Fitting a nanobody to a PoNe immunity protein

A surface that mixes oily side chains, charged groups and exposed backbone poses a chemical problem: a binder must cover the nonpolar parts without leaving buried polar groups short of partners. The target here, a PoNe immunity protein domain-containing protein from the Bacillus cereus group, presents such a surface across its helices and loops. All structures and changes in binding described below are computed, and none is measured.

Target sequence: MESICIDKFNCLYSMGRPMEVLRDFYPEIIEAMKKGWSGKYRYIDLLWVLSIGLMLDVSKDYIIELEKLVEKEKLNDYLIDFLFSYKDENWEGNTTEFIFVDPYKSIYRVVNAKNKEESVKELKEYLEGKWYKGHSDTGWYDSHENKNDIYNGYWSYESGAIVKILKLDDSSLKNTLYYPYDMVHYQRK

Starting nanobody: QVQLVESGGGLVQAGGSLRLSCAASGSTDDISVTGWYRQAPGKERELVAAIHVNRDNTYYADSVKGRFTISRDNAKNTVYLQMNSLKPEDTAVYYCAAADDSSSDIYWGQGTQVTVSS

Predicted starting complex, target first:
Amino acid sequence: MESICIDKFNCLYSMGRPMEVLRDFYPEIIEAMKKGWSGKYRYIDLLWVLSIGLMLDVSKDYIIELEKLVEKEKLNDYLIDFLFSYKDENWEGNTTEFIFVDPYKSIYRVVNAKNKEESVKELKEYLEGKWYKGHSDTGWYDSHENKNDIYNGYWSYESGAIVKILKLDDSSLKNTLYYPYDMVHYQRK
Amino acid sequence: QVQLVESGGGLVQAGGSLRLSCAASGSTDDISVTGWYRQAPGKERELVAAIHVNRDNTYYADSVKGRFTISRDNAKNTVYLQMNSLKPEDTAVYYCAAADDSSSDIYWGQGTQVTVSS
């Protein structure tokens, strides 16, 4: 189950393991995605796995595996297409709409802000004001878990990927809740 | 302001068992993951096991899978490491570590010695 692998990854990141150790774990997540990912019903898993792969500069082969899953499930989403296009210039998806408008429409404002400083301000507002609520109030997650605790120990990997793609100055985000600062600043050696 | 106190270390013969405890106090509401590191003489510190505070997700290093079990008692703010089938290679100082919710801060205990005699 890919969610179990993602939770293990979150444990490793939260416990301060080196990014190279996390990068070495990533293929196990991809194998779990291939075995059981269920498309839009597990949208967040795709979003986070893709975002992690971009920040950790994983082999393009893994990104292509995710593209195959998205094509098979016919998932069409603005944010997912934006992320794929950064790593794969041959990705043809150009969806203008969001499968989950709340909270991810806020990312549209980050991407399309008038300058990088406004992008950072919009992203900080997303992290502080919308990220937790947008993930605790939706029906795409297993509702049997305590929803007040469902996101403890989780990270906004999509925010980190956006910062890296847009080359934003994230100094004001370093201590912002859910922001994966160390992963954003990882550079493969 | 989180304080972590380890207990349960000691000397044990190979094949034996120990149970380590890590009691957390202070501002513990923001702890999301608790785990155990170990450091043997002359070796780098390694993450042995970790557990999420509110989910049944665990991590185990390959060297301890099937022998060690991490568990939690949230009412006591305590995390346990049950160590079975101990080997001399498990000899190390074991440190409890706890991660703050969504930040890079890690809180550390002072460590407890585990010595496994052959």

Residues are numbered sequentially along each chain, not by an antibody scheme. Each step makes replacements in the working design, the best so far, and is compared with it.

1. S32T adds a methyl group to Ser32 in the binder's CDR1 loop, which only grazes target Ser14. In the prediction, S32T renders the binder neither more nor less potent at binding the target. Thr32 makes no steady contact, so the methyl probably has little to act on. The starting nanobody remains the working design.

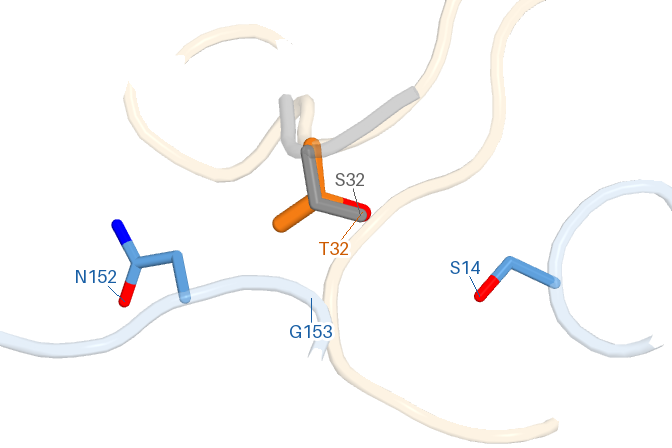
S32T is shown with the old side chain in gray, the new one in orange, and target Ser14, Asn152 and Gly153 in blue. The close-ups each come from a single predicted structure, whose polar contacts are dashed; only those that persist from model to model count as bonds in the text.

2. S32D+A98I puts a negative charge at the same position and enlarges Ala98 in CDR3, which has no lasting contact with the target. What the pair does to predicted binding is weaken it. The variant cannot be placed reliably on the target. The charge may be unwelcome, or isoleucine may disturb the base of CDR3, but the effects cannot be separated. Neither is kept.

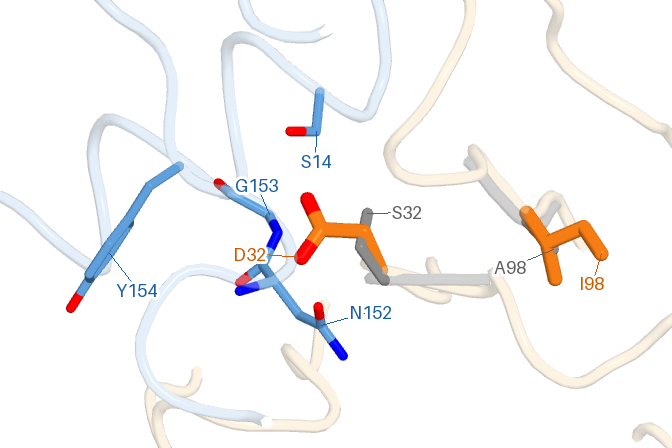
S32D+A98I is laid onto the earlier design's pose, beside target Ser14, Asn152, Gly153 and Tyr154.

3. V33Q+A50Y replaces Val33 in CDR1, which rests against target Cys11, Ser14 and Met15, and Ala50 in CDR2, which brushes Cys11 and Met15. With these replacements, the binder is predicted to grip the target far worse, and both are dropped. No dependable pose emerges. A polar amide may suit this largely nonpolar patch poorly, or the tyrosine ring may lack room.

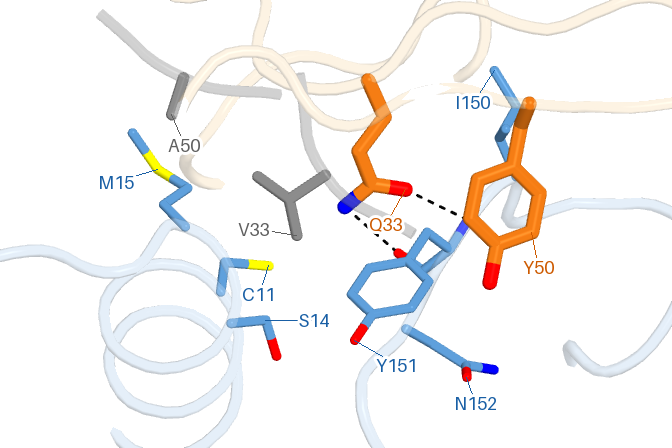
V33Q+A50Y is shown with target Cys11, Ser14, Met15 and Ile150 to Asn152.

4. G35Q gives a side chain to Gly35 in CDR1, which lightly touches target Met15. The computed call for G35Q is that binding is sharply down, so glycine stays. The new contacts are uncertain, but where even glycine reaches the target, glutamine probably does not fit.

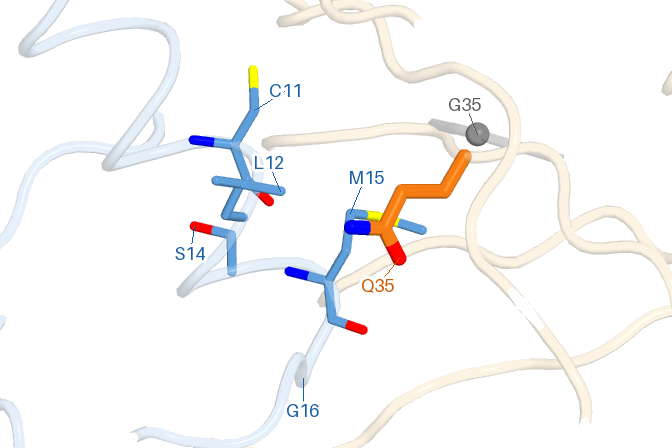
G35Q is laid onto the earlier design's pose, near target Cys11, Ser14 and Met15.

5. S104L replaces Ser104 in CDR3, which just reaches target Asp182. On this prediction, S104L would make binding much weaker, and it is set aside. The variant has no trustworthy pose. Leucine may screen the target's carboxylate from water while offering no hydrogen bond in return.

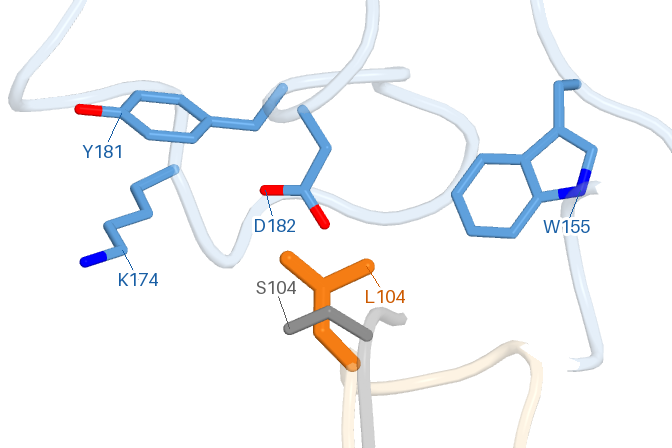
S104L is laid onto the earlier design's pose, with target Trp155, Lys174, Tyr181 and Asp182.

6. H52T+A98L shortens His52 in CDR2, which lies against target Asn152 and hydrogen-bonds to its backbone, and enlarges the binder's noncontacting Ala98. If the pair is introduced, the predicted verdict for binding is impairment, so the working design stands. The bound geometry is unresolved. Threonine may fall short of the target, although this step and step 2 also share added bulk at position 98, which is never tested alone.

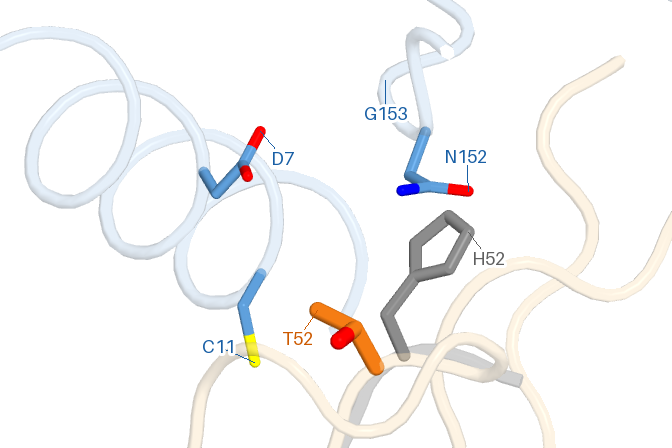
H52T is shown with target Asp7, Cys11, Asn152 and Gly153.

7. A99L enlarges Ala99 in CDR3, which sits against target Ser14. As modelled, A99L renders the binder far less potent at binding the target, and alanine is retained. No reliable complex is found. A methyl group plausibly fills the available space, so that leucine holds the surfaces apart.

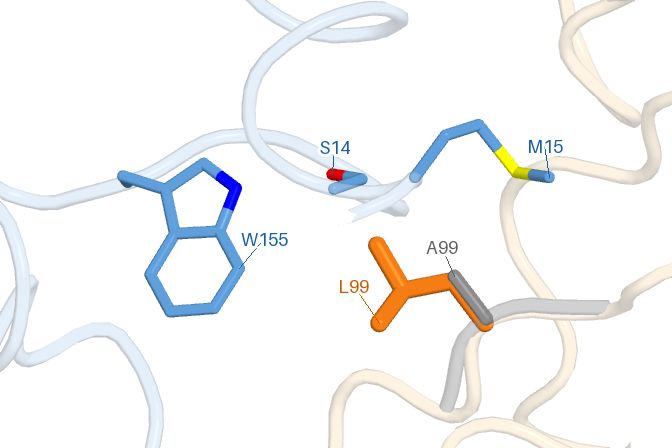
A99L is laid onto the earlier design's pose, beside target Ser14, Met15 and Trp155.

8. D101Q exchanges Asp101 in CDR3, which skims target Leu177, for a longer, neutral amide. What D101Q does to predicted binding is strengthen it. Gln101 hydrogen-bonds to the backbone of target Gly153 and Tyr154 and nestles against Gly153, Trp155 and Leu177. Binder Arg55 also gains a hydrogen bond to the backbone of target Ile150. Glutamine can donate hydrogen bonds and is less costly to bury than aspartate, which likely explains the gain. D101Q enters the working design.

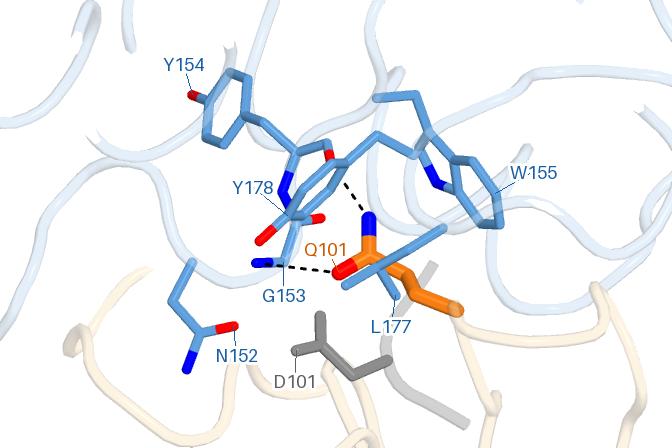
D101Q is shown with target Gly153, Tyr154, Trp155 and Leu177.

9. S102R+S104E replaces two CDR3 serines. In the working design, Ser102 has only glancing contact with target Asn175 and Leu177, and Ser104 with target Trp155, Lys174 and Tyr179. With this pair, the binder is predicted to grip the target better. Arg102 lies along Asn175 and Leu177. Glu104 hydrogen-bonds to target Tyr13 and the backbone of Tyr181 and Asp182, and presses against Trp155 and Pro180 to Asp182. These gains apparently outweigh the nearby like charge of Asp182 and the loss of binder Arg55's bond to Ile150. Both replacements are carried forward, with their shares of the credit unresolved.

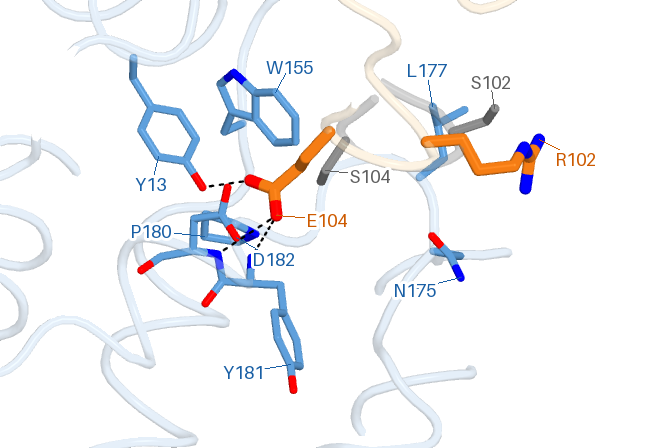
S102R+S104E is shown with target Tyr13, Trp155, Asn175, Leu177 and Pro180 to Asp182.

10. N57Y+T58Y places two rings in CDR2, where Asn57 touches and hydrogen-bonds to target Asp7, and Thr58 grazes target Lys8. The computed call is that binding is steeply down. Tyr57 meets target Asp7 and Cys11 without the hydrogen bond, and Tyr58 finds no steady partner. Binder Ser32 gains contact with target Asn152, but Gln101 and Arg102 lose contacts with target Asn175, Leu177 and Tyr178, suggesting that the binder shifts. The pair is discarded.

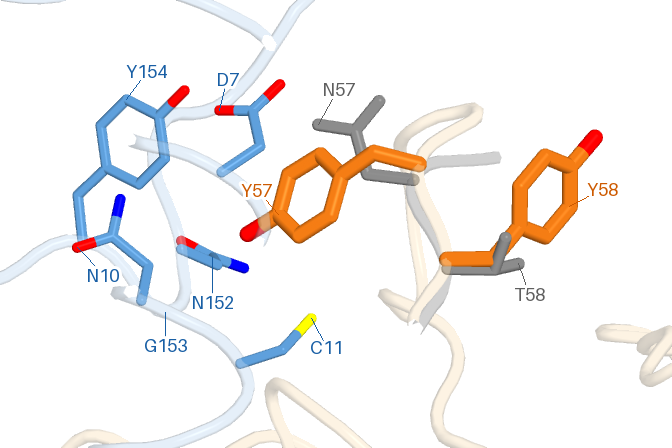
N57Y+T58Y is shown with target Asp7, Asn10, Cys11 and Asn152 to Tyr154.

11. V53I adds a carbon to Val53 in CDR2, which scarcely meets target Asn152. On this prediction, V53I would make binding essentially no different. Ile53 has no persistent contact, as expected at the margin of an interface, and valine stays.

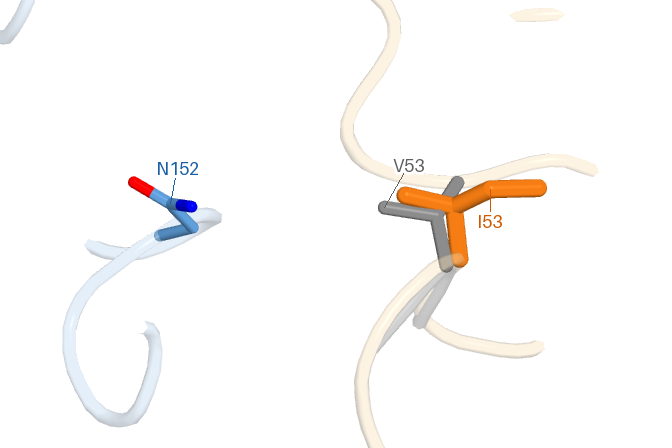
V53I is shown with target Asn152.

12. T34M+Q101S changes Thr34 in CDR1, which brushes target Met15, and shortens binder Gln101, which bonds to the backbone of target Gly153 and Tyr154 and lies against Gly153, Trp155, Leu177 and Tyr178. If both are introduced, the predicted verdict is severe impairment. Met34 still only brushes Met15. Ser101 touches Tyr154 and forms a backbone-to-backbone hydrogen bond with Tyr178, but glutamine's bonds are gone, and binder Arg55 and Arg102 lose hold of target Tyr154 and Asn175, respectively. The shortening is the likelier cause, though it is not isolated. Neither replacement is kept.

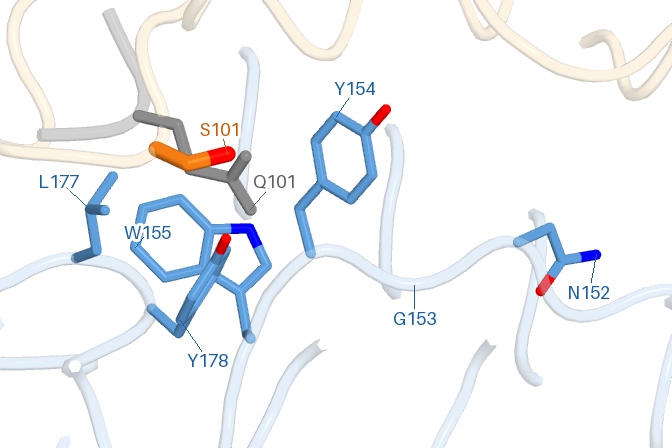
Q101S is shown with target Gly153, Tyr154, Trp155, Leu177 and Tyr178.

13. R102M removes the charge of binder Arg102, which lies along target Asn175 and Leu177. In the prediction, R102M renders the binder less potent at binding the target. Met102 keeps only Leu177, while binder Gln101 and Glu104 lose packing against target Tyr178 and Tyr181, respectively. Binder Arg55 regains its bond to target Ile150, apparently without making up the difference. The polar tip of Arg102 may help seat CDR3, and it stays.

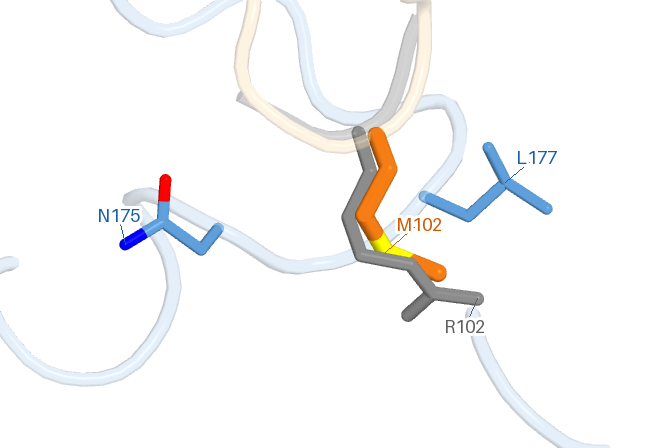
R102M is shown with target Asn175 and Leu177.

14. R102L offers the same target residues, Asn175 and Leu177, a branched hydrocarbon in place of arginine. What R102L does to computed binding is weaken it. Leu102 touches only Leu177; binder Gln101 again loses target Tyr178, and binder Arg55 loses a hydrogen bond to target Tyr154. Together, methionine and leucine suggest that covering Leu177 is only part of what arginine contributes. Arg102 is retained.

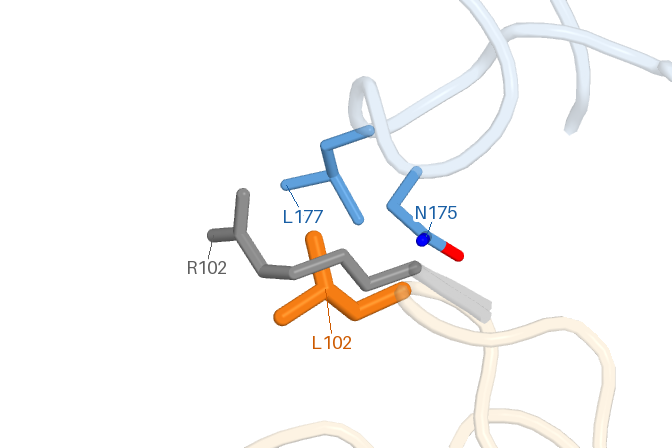
R102L is shown with target Asn175 and Leu177.

15. H52Y enlarges binder His52, which in the working design now rests against target Cys11 and Gly153. With H52Y, the binder is predicted to grip the target better. Tyr52 preserves both contacts and hydrogen-bonds to target Asn10 and the backbone of Asp7 and Cys11. Binder Arg55 trades its bond to target Tyr154 for one to the backbone of Asp149, and gains contact with Asn152. The longer side chain probably carries its hydroxyl to polar groups beyond histidine's reach. H52Y is kept.

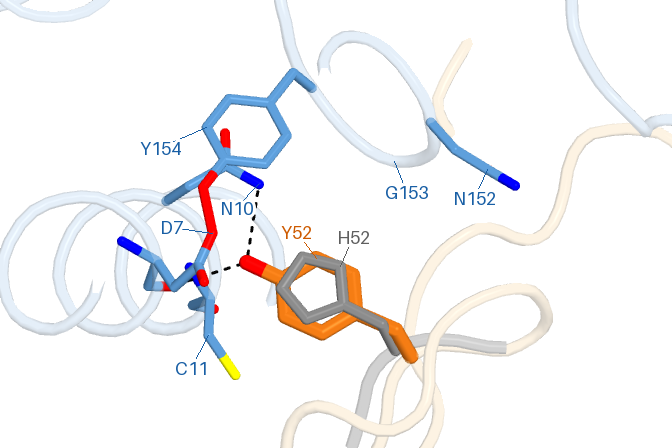
H52Y is shown with target Asp7, Asn10, Cys11 and Gly153.

The best design overall carries H52Y+D101Q+S102R+S104E. It is predicted to bind far better than the starting nanobody, and its interface is modelled with confidence.

Final sequence: QVQLVESGGGLVQAGGSLRLSCAASGSTDDISVTGWYRQAPGKERELVAAIYVNRDNTYYADSVKGRFTISRDNAKNTVYLQMNSLKPEDTAVYYCAAADQRSEDIYWGQGTQVTVSS

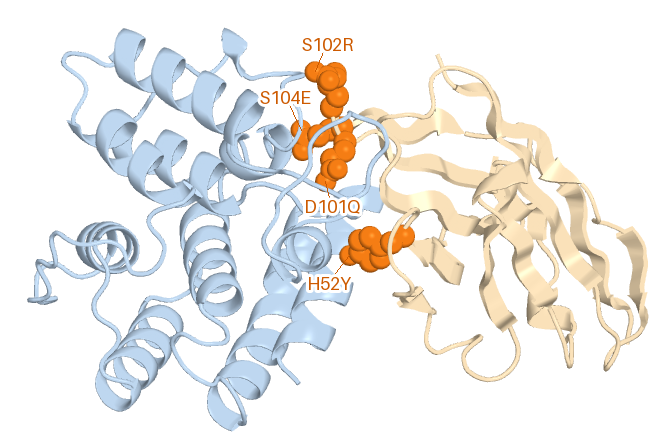
The final complex is shown with the target in pale blue, the binder in pale orange, and the side chains that differ from the start as orange spheres.

The predictions favor a binder whose long side chains lie against this target and end in polar groups. Binder position 52 suits a tyrosine that bonds to the target helix around Asn10, and position 101 a glutamine that bonds to the backbone of target Gly153 and Tyr154. At 102, arginine spanning target Asn175 and Leu177 is preferred to methionine or leucine. Alongside it, glutamate at 104 engages target Tyr13 and nearby backbone, whereas leucine there fares poorly.

Around target Ser14 and Met15, the predictions favor keeping binder Gly35 and Ala99 small, while Val33, Tyr37, Leu47 and Ile106 surround the methionine. Binder Arg55 and Asn57 supply a salt bridge and a hydrogen bond to target Asp7. Conservative replacements at binder positions 32 and 53 offer little. On the weaker evidence of paired replacements, it also seems best to avoid added bulk at 50, 57, 58 and 98, a polar residue at 33, and short side chains at 52 and 101.